# Mutating a minibinder against an Arcobacter nucleotidyl transferase domain

The target is a polymerase nucleotidyl transferase domain-containing protein from an unclassified Arcobacter, and its sequence here may cover just one domain. The site combines a helical surface of mixed oily and charged side chains with neighboring strands and loops rich in aspartate and asparagine.

Target sequence: MEKELLNKIKIEKQKLLEDGFKIIGVFGSYATNTQTKDSDIDLLYDIEPTFVKKYAGFEAFSRLSEIKESLQKSLNLKVDISTIDNNSTTFKKYALKDVVYV

The starting binder is a helical miniprotein of 89 residues: SEEELEEMAEKFFNTLRLEARVLGVEIEIDEPMVEALKARIKKLLENGYLPSEEFKKKQKSYSDQILDSKDKEEKRKLLRELLEFIQSQ

Predicted structure:
């Protein structure tokens, strides 16, 4: 994965930690260097108790959408964010195998 | 569309699941209960439901109580009350 892109993600990680949103790493095509121009960058995330204190339920759902859009602007890429609590068997088998941690 | 509503309900439920884990509550909800909760969330969204300030305050109050509690059984009780509150909407 390009060094400049990785550095941008690390910067966003630090900024978003203030909200309790923690970028864990990159998975999917960008993690395996199989991305195309139309590929989303797939970011794995978790949240901290401080996030829950600020945003609950609908507010959390709304805030996560805002964070996704902000990341798309900052990285100038289509972004998809996924939590480690995703229960999809395909997600667990496929995505967690090749995570690039940041 | 019906597919969009289904996706939104799924995403909203996954957000609730994520917050429950962070709050320290084990998720021991069987599949029929999960499907019932998803169906109720879908119905709320389909009816053009926008969370009222009262709903937001009550949901946040439950979340705060769960987060501040140090008793695992109290956390579970509070989570059940929150889920029942959501279903009653």
């Amino acid at each position: 994965m390009e060094k400049e892109l990785l550095n941008k993600i690390k910067i966003e990680k630090q900024k978003l930690l203030e909200d309790g949103f923690k970028i864990i790493g990159v998975f999917g095509s960008y993690a395996t260097n199989t991305q195309t121009k139309d590929s989303d960058i797939d970011l794995l995330y978790d949240i901290e108790p401080t996030f829950v204190k600020k945003y609950a339920g609908f507010e959390a759902f709304s805030r996560l959408s805002e964070i996704k859009e902000s990341l798309q602007k900052s990285l100038n890429l289509k972004v998809d964010i996924s939590t480690i609590d995703n229960n999809s068997t395909t997600f667990k088998k496929y995505a967690l195998k090749d995570v690039v941690y940041v | 569309s019906e597919e969009e509503l289904e996706e939104m309900a799924e995403k909203f439920f996954n957000t609730l699941r994520l917050e429950a884990r962070v709050l320290g509550v084990e998720i021991e909800i069987d599949e029929p209960m999960v499907e019932a909760l998803k169906a109720r969330i879908k119905k709320l969204l389909e009816n053009g439901y926008l969370p009222s300030e009262e709903f937001k305050k009550k949901q946040k109050s439950y979340s705060d109580q769960i987060l501040d509690s140090k008793d695992k059984e109290e956390k579970r009780k509070l989570l059940r009350e929150l889920l029942e509150f959501i279903q009653s909407q």

All structures here are predicted, and every verdict on binding is computed from them, not measured. Each mutant is built on the best design so far, the incumbent, and compared with it. Mutations are always in the binder.

1. The first mutant changes phenylalanine 13 to tyrosine and glutamine 59 to tyrosine. Phe13 has no steady target contact, and Gln59 only grazes the target's Ala56, Gly57 and Phe58. The predicted consequence is stronger binding, so both mutations carry forward. Tyr13 stays off the target, while Tyr59 rests on Ala56 and Gly57. A flat ring plausibly suits the backbone these small residues leave exposed, though neither mutation is tested alone.

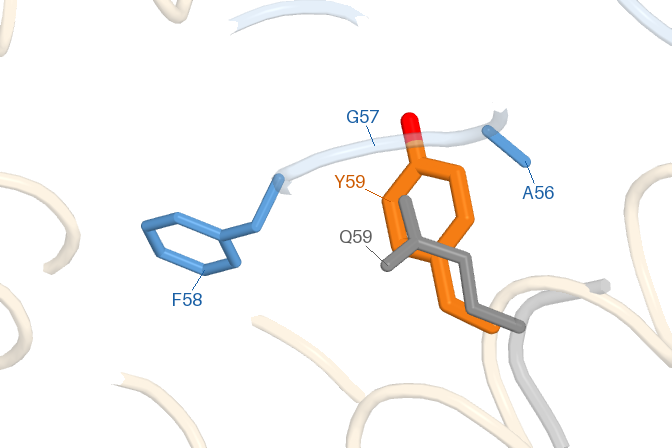
Glutamine 59 to tyrosine beside the target's Ala56, Gly57 and Phe58, with the old side chain gray, the new one orange and target residues blue. Each close-up shows one of several predicted models, with close polar atoms joined by dashes; the text follows the consensus of the predictions, so the two can differ.

2. Next comes leucine 67 to methionine, where the leucine leans on the target's Lys53. As I read the models, this is a gain for binding, and it becomes the incumbent. Met67 reaches Val52 as well as Lys53, probably because a longer, flexible chain can span both.

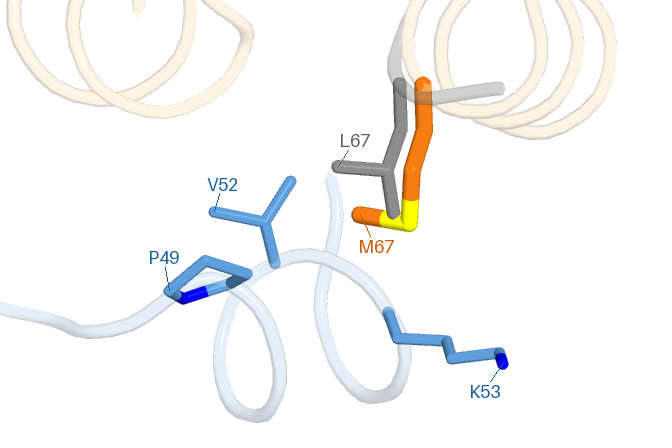
Leucine 67 to methionine, with the target's Pro49, Val52 and Lys53.

3. This mutant pairs proline 51 to arginine with tyrosine 59 to glutamate. Pro51 touches the target's Phe58, and Tyr59 covers Ala56 and Gly57. The calculations find the pair roughly neutral for complex formation, so the incumbent stays. Arg51 still meets Phe58, and Glu59 hydrogen-bonds to the Gly57 backbone, perhaps offsetting the lost Ala56 contact.

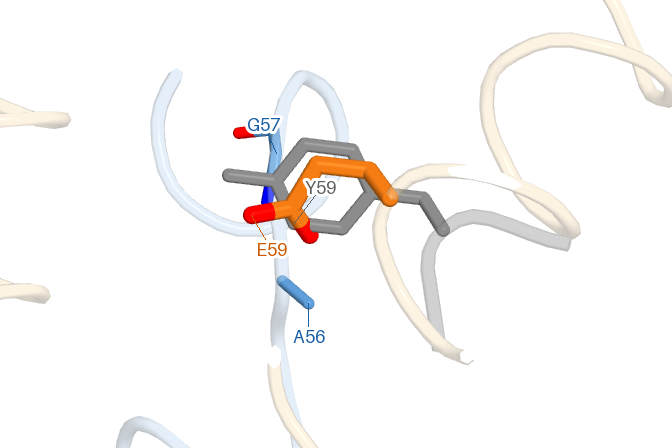
Tyrosine 59 to glutamate, with the target's Ala56 and Gly57.

4. Now we try arginine 21 to isoleucine and tyrosine 59 to leucine. Arg21 forms salt bridges with the target's Asp46 and Asp85, while Tyr59 lies on Ala56 and Gly57. The computed result is much weaker binding, with no reliable placement of the binder. Isoleucine cannot pair with acids, a likely cost, but Leu59 may contribute too.

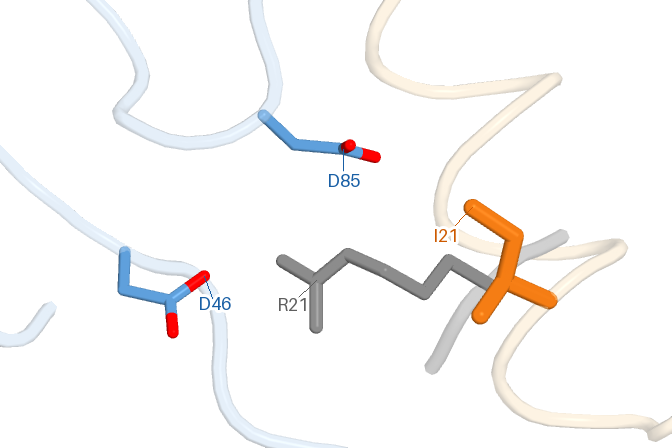
Arginine 21 to isoleucine, with the target's Asp46 and Asp85.

5. Leucine 18 to phenylalanine alters a residue nestled against the target's Tyr45, Ile47 and Thr83. I read the prediction as a loss for binding. Phe18 keeps those neighbors and adds Asp46 and Asp85, so more contact is not automatically better. The bulky, oily ring may crowd these acids without offering a hydrogen bond.

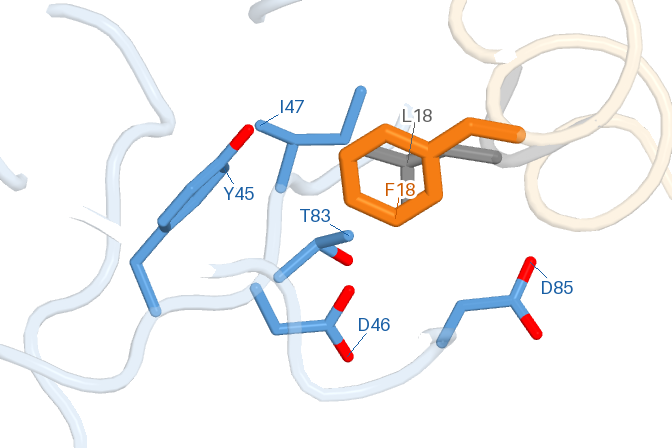
Leucine 18 to phenylalanine, with the target's Tyr45, Asp46, Ile47, Thr83 and Asp85.

6. Here the mutations are glutamate 19 to glutamine and tyrosine 59 to arginine. Glu19 touches the target's Val52 and hydrogen-bonds to the backbone of Gly57, a residue Tyr59 also covers. The calculations strongly disfavor this complex and give no trustworthy arrangement. Disturbing two partners of Gly57 together may be too much.

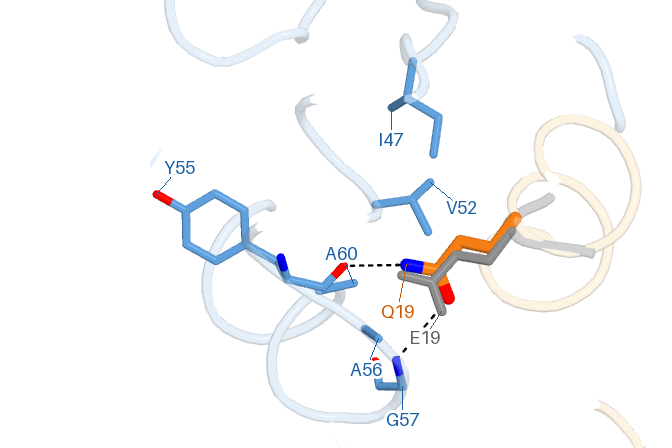
Glutamate 19 to glutamine, with the target's Ile47, Val52, Tyr55, Ala56, Gly57 and Ala60.

7. This mutant combines leucine 18 to lysine with tyrosine 59 to leucine. Leu18 sits against the target's Tyr45, Ile47 and Thr83, and Tyr59 against Ala56 and Gly57. The predicted consequence is sharply weakened binding, with the binder's position uncertain. A long, charged lysine may fit poorly despite the nearby acids, though Leu59 again clouds the reading.

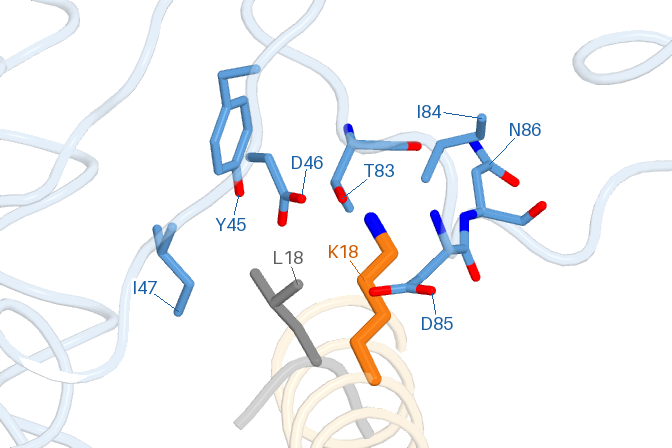
Leucine 18 to lysine, laid onto the earlier design's pose, with the target's Tyr45, Asp46, Ile47, Thr83, Ile84, Asp85 and Asn86.

8. Serine 63 to proline changes a third-helix residue that just brushes the target's Val52 and Ala56. To my eye, the models show a large loss for binding. Pro63 brushes the same residues, but the target's Glu59 trades contact with the binder's Lys56 for a salt bridge with its Lys60. Proline lacks the backbone hydrogen a helix needs, so it probably distorts this one.

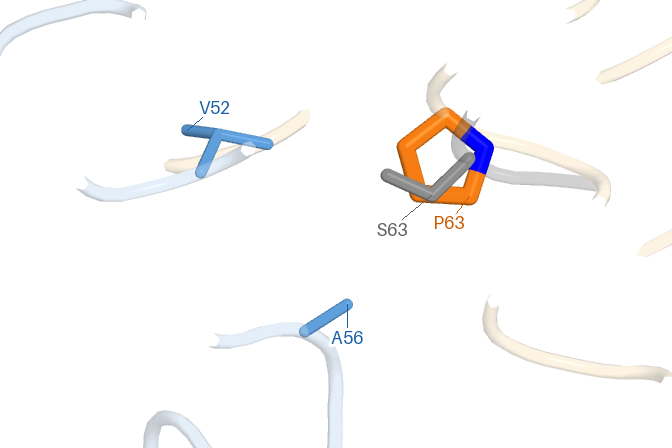
Serine 63 to proline, with the target's Val52 and Ala56.

9. Next are lysine 11 to alanine and leucine 23 to phenylalanine. Lys11 lies near the target's like-charged Lys68, and Leu23 touches Val52. The calculations come out heavily against complex formation. Yet Ala11 meets Phe61 and Phe23 keeps Val52, so the contacts do not explain the drop.

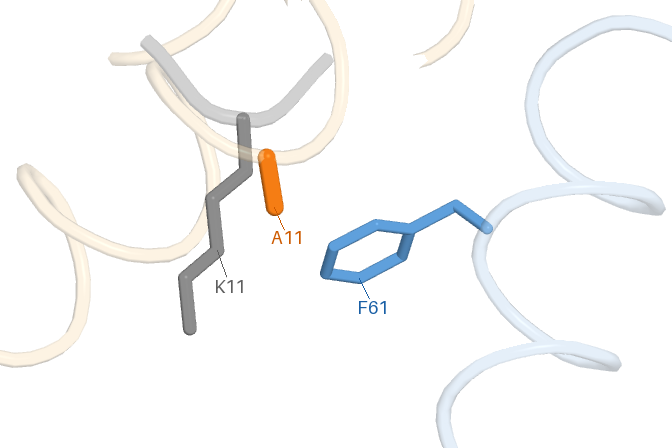
Lysine 11 to alanine, with the target's Phe61.

10. We now take tyrosine 59 to leucine and methionine 67 to aspartate. Tyr59 rests on the target's Ala56 and Gly57, and Met67 on Val52 and Lys53. The expected consequence is far weaker binding, and no dependable complex emerges. A short, charged aspartate seems a poor cover for valine, although Leu59 is common to several such losses.

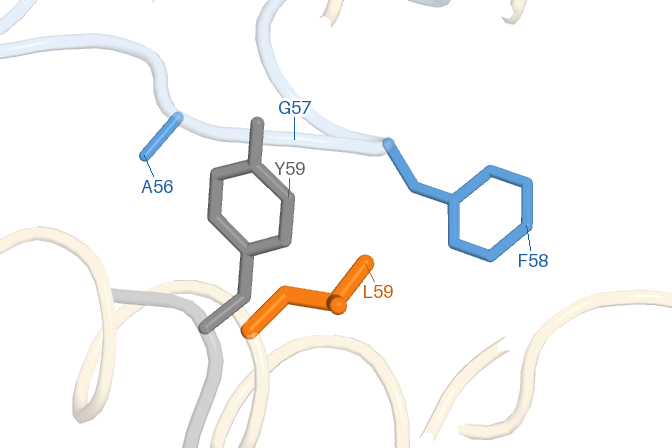
Tyrosine 59 to leucine, with the target's Ala56, Gly57 and Phe58.

11. Arginine 21 to isoleucine returns, this time with tyrosine 59 to arginine. Arg21 pairs with the target's Asp46 and Asp85, and Tyr59 covers Ala56 and Gly57. I take the prediction as a major loss for binding, with no settled pose. The missing salt bridges are again suspects, but Arg59 has also appeared in a heavy loss without Ile21.

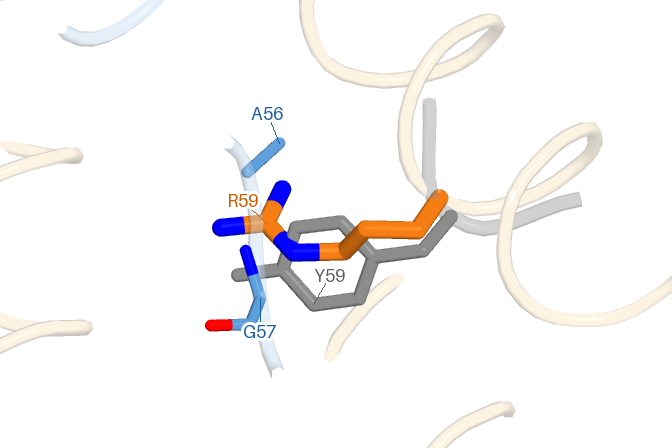
Tyrosine 59 to arginine, with the target's Ala56 and Gly57.

12. This mutant has glutamate 19 to lysine and valine 22 to phenylalanine. Glu19 contacts the target's Val52 and Gly57 backbone, while Val22 tucks among Ile47, Pro49 and Val52. The calculations strongly disfavor the complex and cannot place the binder reliably. Lysine cannot accept a backbone hydrogen bond, and phenylalanine may overfill the valine's niche; either could be responsible.

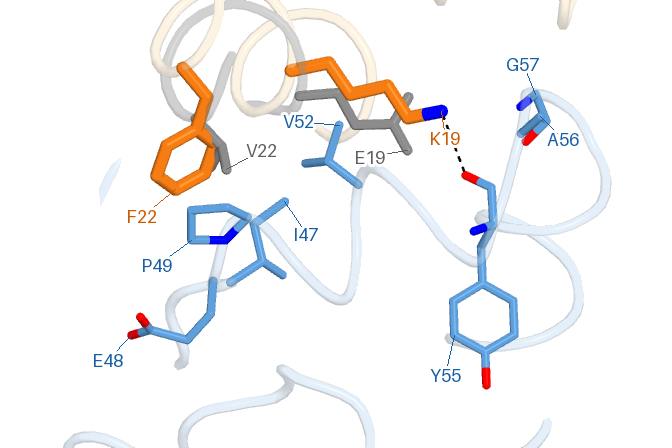
Valine 22 to phenylalanine and glutamate 19 to lysine, with the target's Ile47, Glu48, Pro49, Val52, Tyr55, Ala56 and Gly57.

13. Here we make leucine 18 to serine and tyrosine 59 to histidine. Leu18 touches the target's Tyr45, Ile47 and Thr83, and Tyr59 its Ala56 and Gly57. The predicted consequence is stronger binding, giving a new incumbent. Ser18 keeps Ile47 and hydrogen-bonds to Thr83 and Asp85, while His59 retains the ring's contacts and bonds to the Gly57 backbone. Both appear to match polar groups that the old residues left unpaired, so the credit cannot be divided.

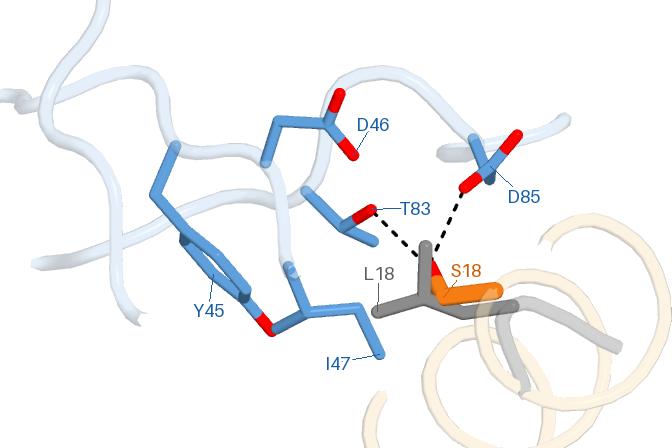
Leucine 18 to serine, with the target's Tyr45, Asp46, Ile47, Thr83 and Asp85.

14. Next come glutamate 19 to tyrosine and lysine 60 to glutamine. Glu19 now touches the target's Ala56 and bonds to the Gly57 backbone, while Lys60 bonds to the Lys53 backbone. My reading of the models is a steep loss for binding, without a credible pose. Two backbone anchors are at stake, and losing either might unseat the binder.

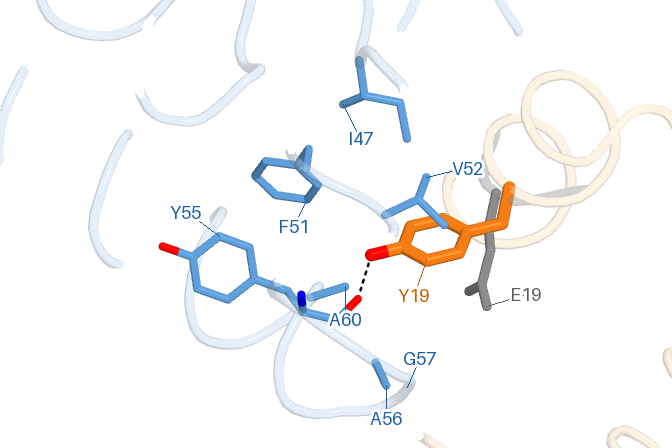
Glutamate 19 to tyrosine, with the target's Ile47, Phe51, Val52, Tyr55, Ala56, Gly57 and Ala60.

15. This mutant carries methionine 8 to valine and arginine 17 to asparagine. Met8 touches the target's Phe61, while Arg17 bonds to the Asp85 backbone and lies against Asn87. The calculations weigh heavily against complex formation. Only the Asn87 contact disappears at these positions, which hardly explains so large a fall. Both replacements are poorer helix formers, which may matter.

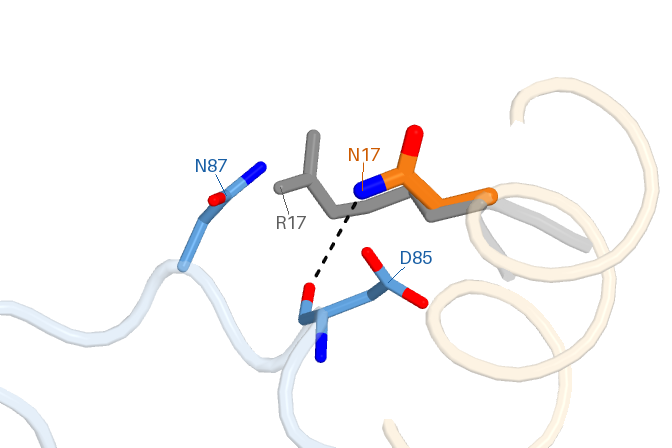
Arginine 17 to asparagine, with the target's Asp85 and Asn87.

16. Tyrosine 49 to arginine changes a loop residue that skims the target's Phe58. The computed consequence is essentially preserved binding, and the incumbent stands. Arg49 has no steady target contact, suggesting that the tyrosine contributes little here.

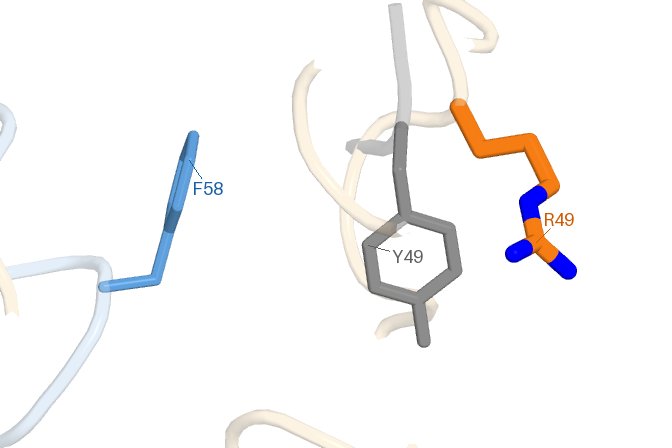
Tyrosine 49 to arginine, with the target's Phe58.

17. Now we try leucine 45 to phenylalanine and phenylalanine 55 to asparagine. Leu45 scarcely reaches the target's Phe58 and Phe61, while Phe55 rests on Phe58. As I see it, the pair is a predicted gain for binding, and both mutations are kept. Phe45 settles against both target rings, and Asn55 makes no steady contact. Moving the aromatic side chain plausibly covers this oily patch better, though neither change is isolated.

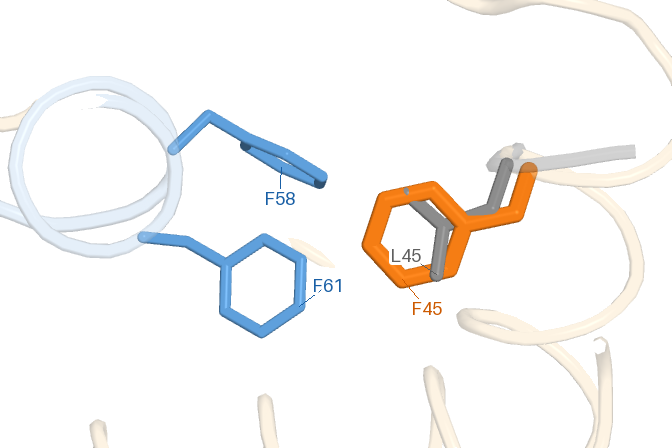
Leucine 45 to phenylalanine, with the target's Phe58 and Phe61.

Mutant 17 is the best design overall, with a confidently modelled interface and far better predicted binding than the start. It carries Tyr13, Ser18, Phe45, Asn55, His59 and Met67.

Final sequence: SEEELEEMAEKFYNTLRSEARVLGVEIEIDEPMVEALKARIKKLFENGYLPSEENKKKHKSYSDQIMDSKDKEEKRKLLRELLEFIQSQ

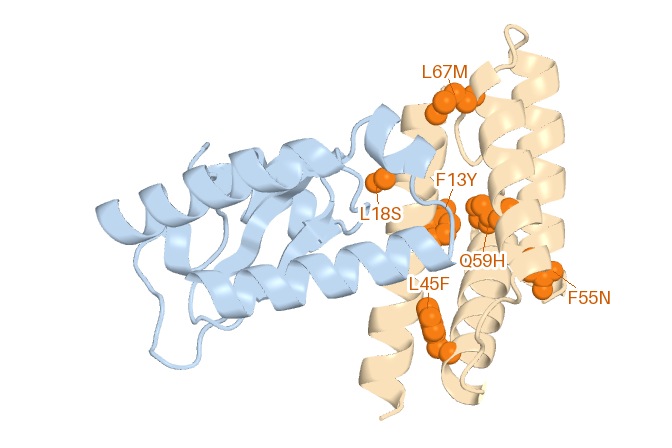
The whole final complex, with the target pale blue, the binder pale orange and side chains that differ from the start as orange spheres.

So what does this target want? On its helical surface, the predictions favor hydrophobic cover: the binder's Met8, Phe12 and Phe45 around the target's Phe58 and Phe61, a compact Val22 among Ile47, Pro49 and Val52, and Met67 across Val52 and Lys53. They also favor partners for exposed backbone, with the binder's Glu19 and His59 bonding to Gly57 and its Lys60 to Lys53.

Along the acidic strands and loop, the models favor polar side chains. The binder's Arg21 pairs with Asp46 and Asp85, Arg17 bonds to the Asp85 backbone, a small Ser18 bonds to Thr83 and Asp85, and Lys11 pairs with Asp80 in the final model.

The predictions argue most directly against phenylalanine at binder position 18 and proline at 63. Replacing Glu19 or Arg21, or putting leucine or arginine at 59, also looks risky, though that evidence comes entirely from double mutants.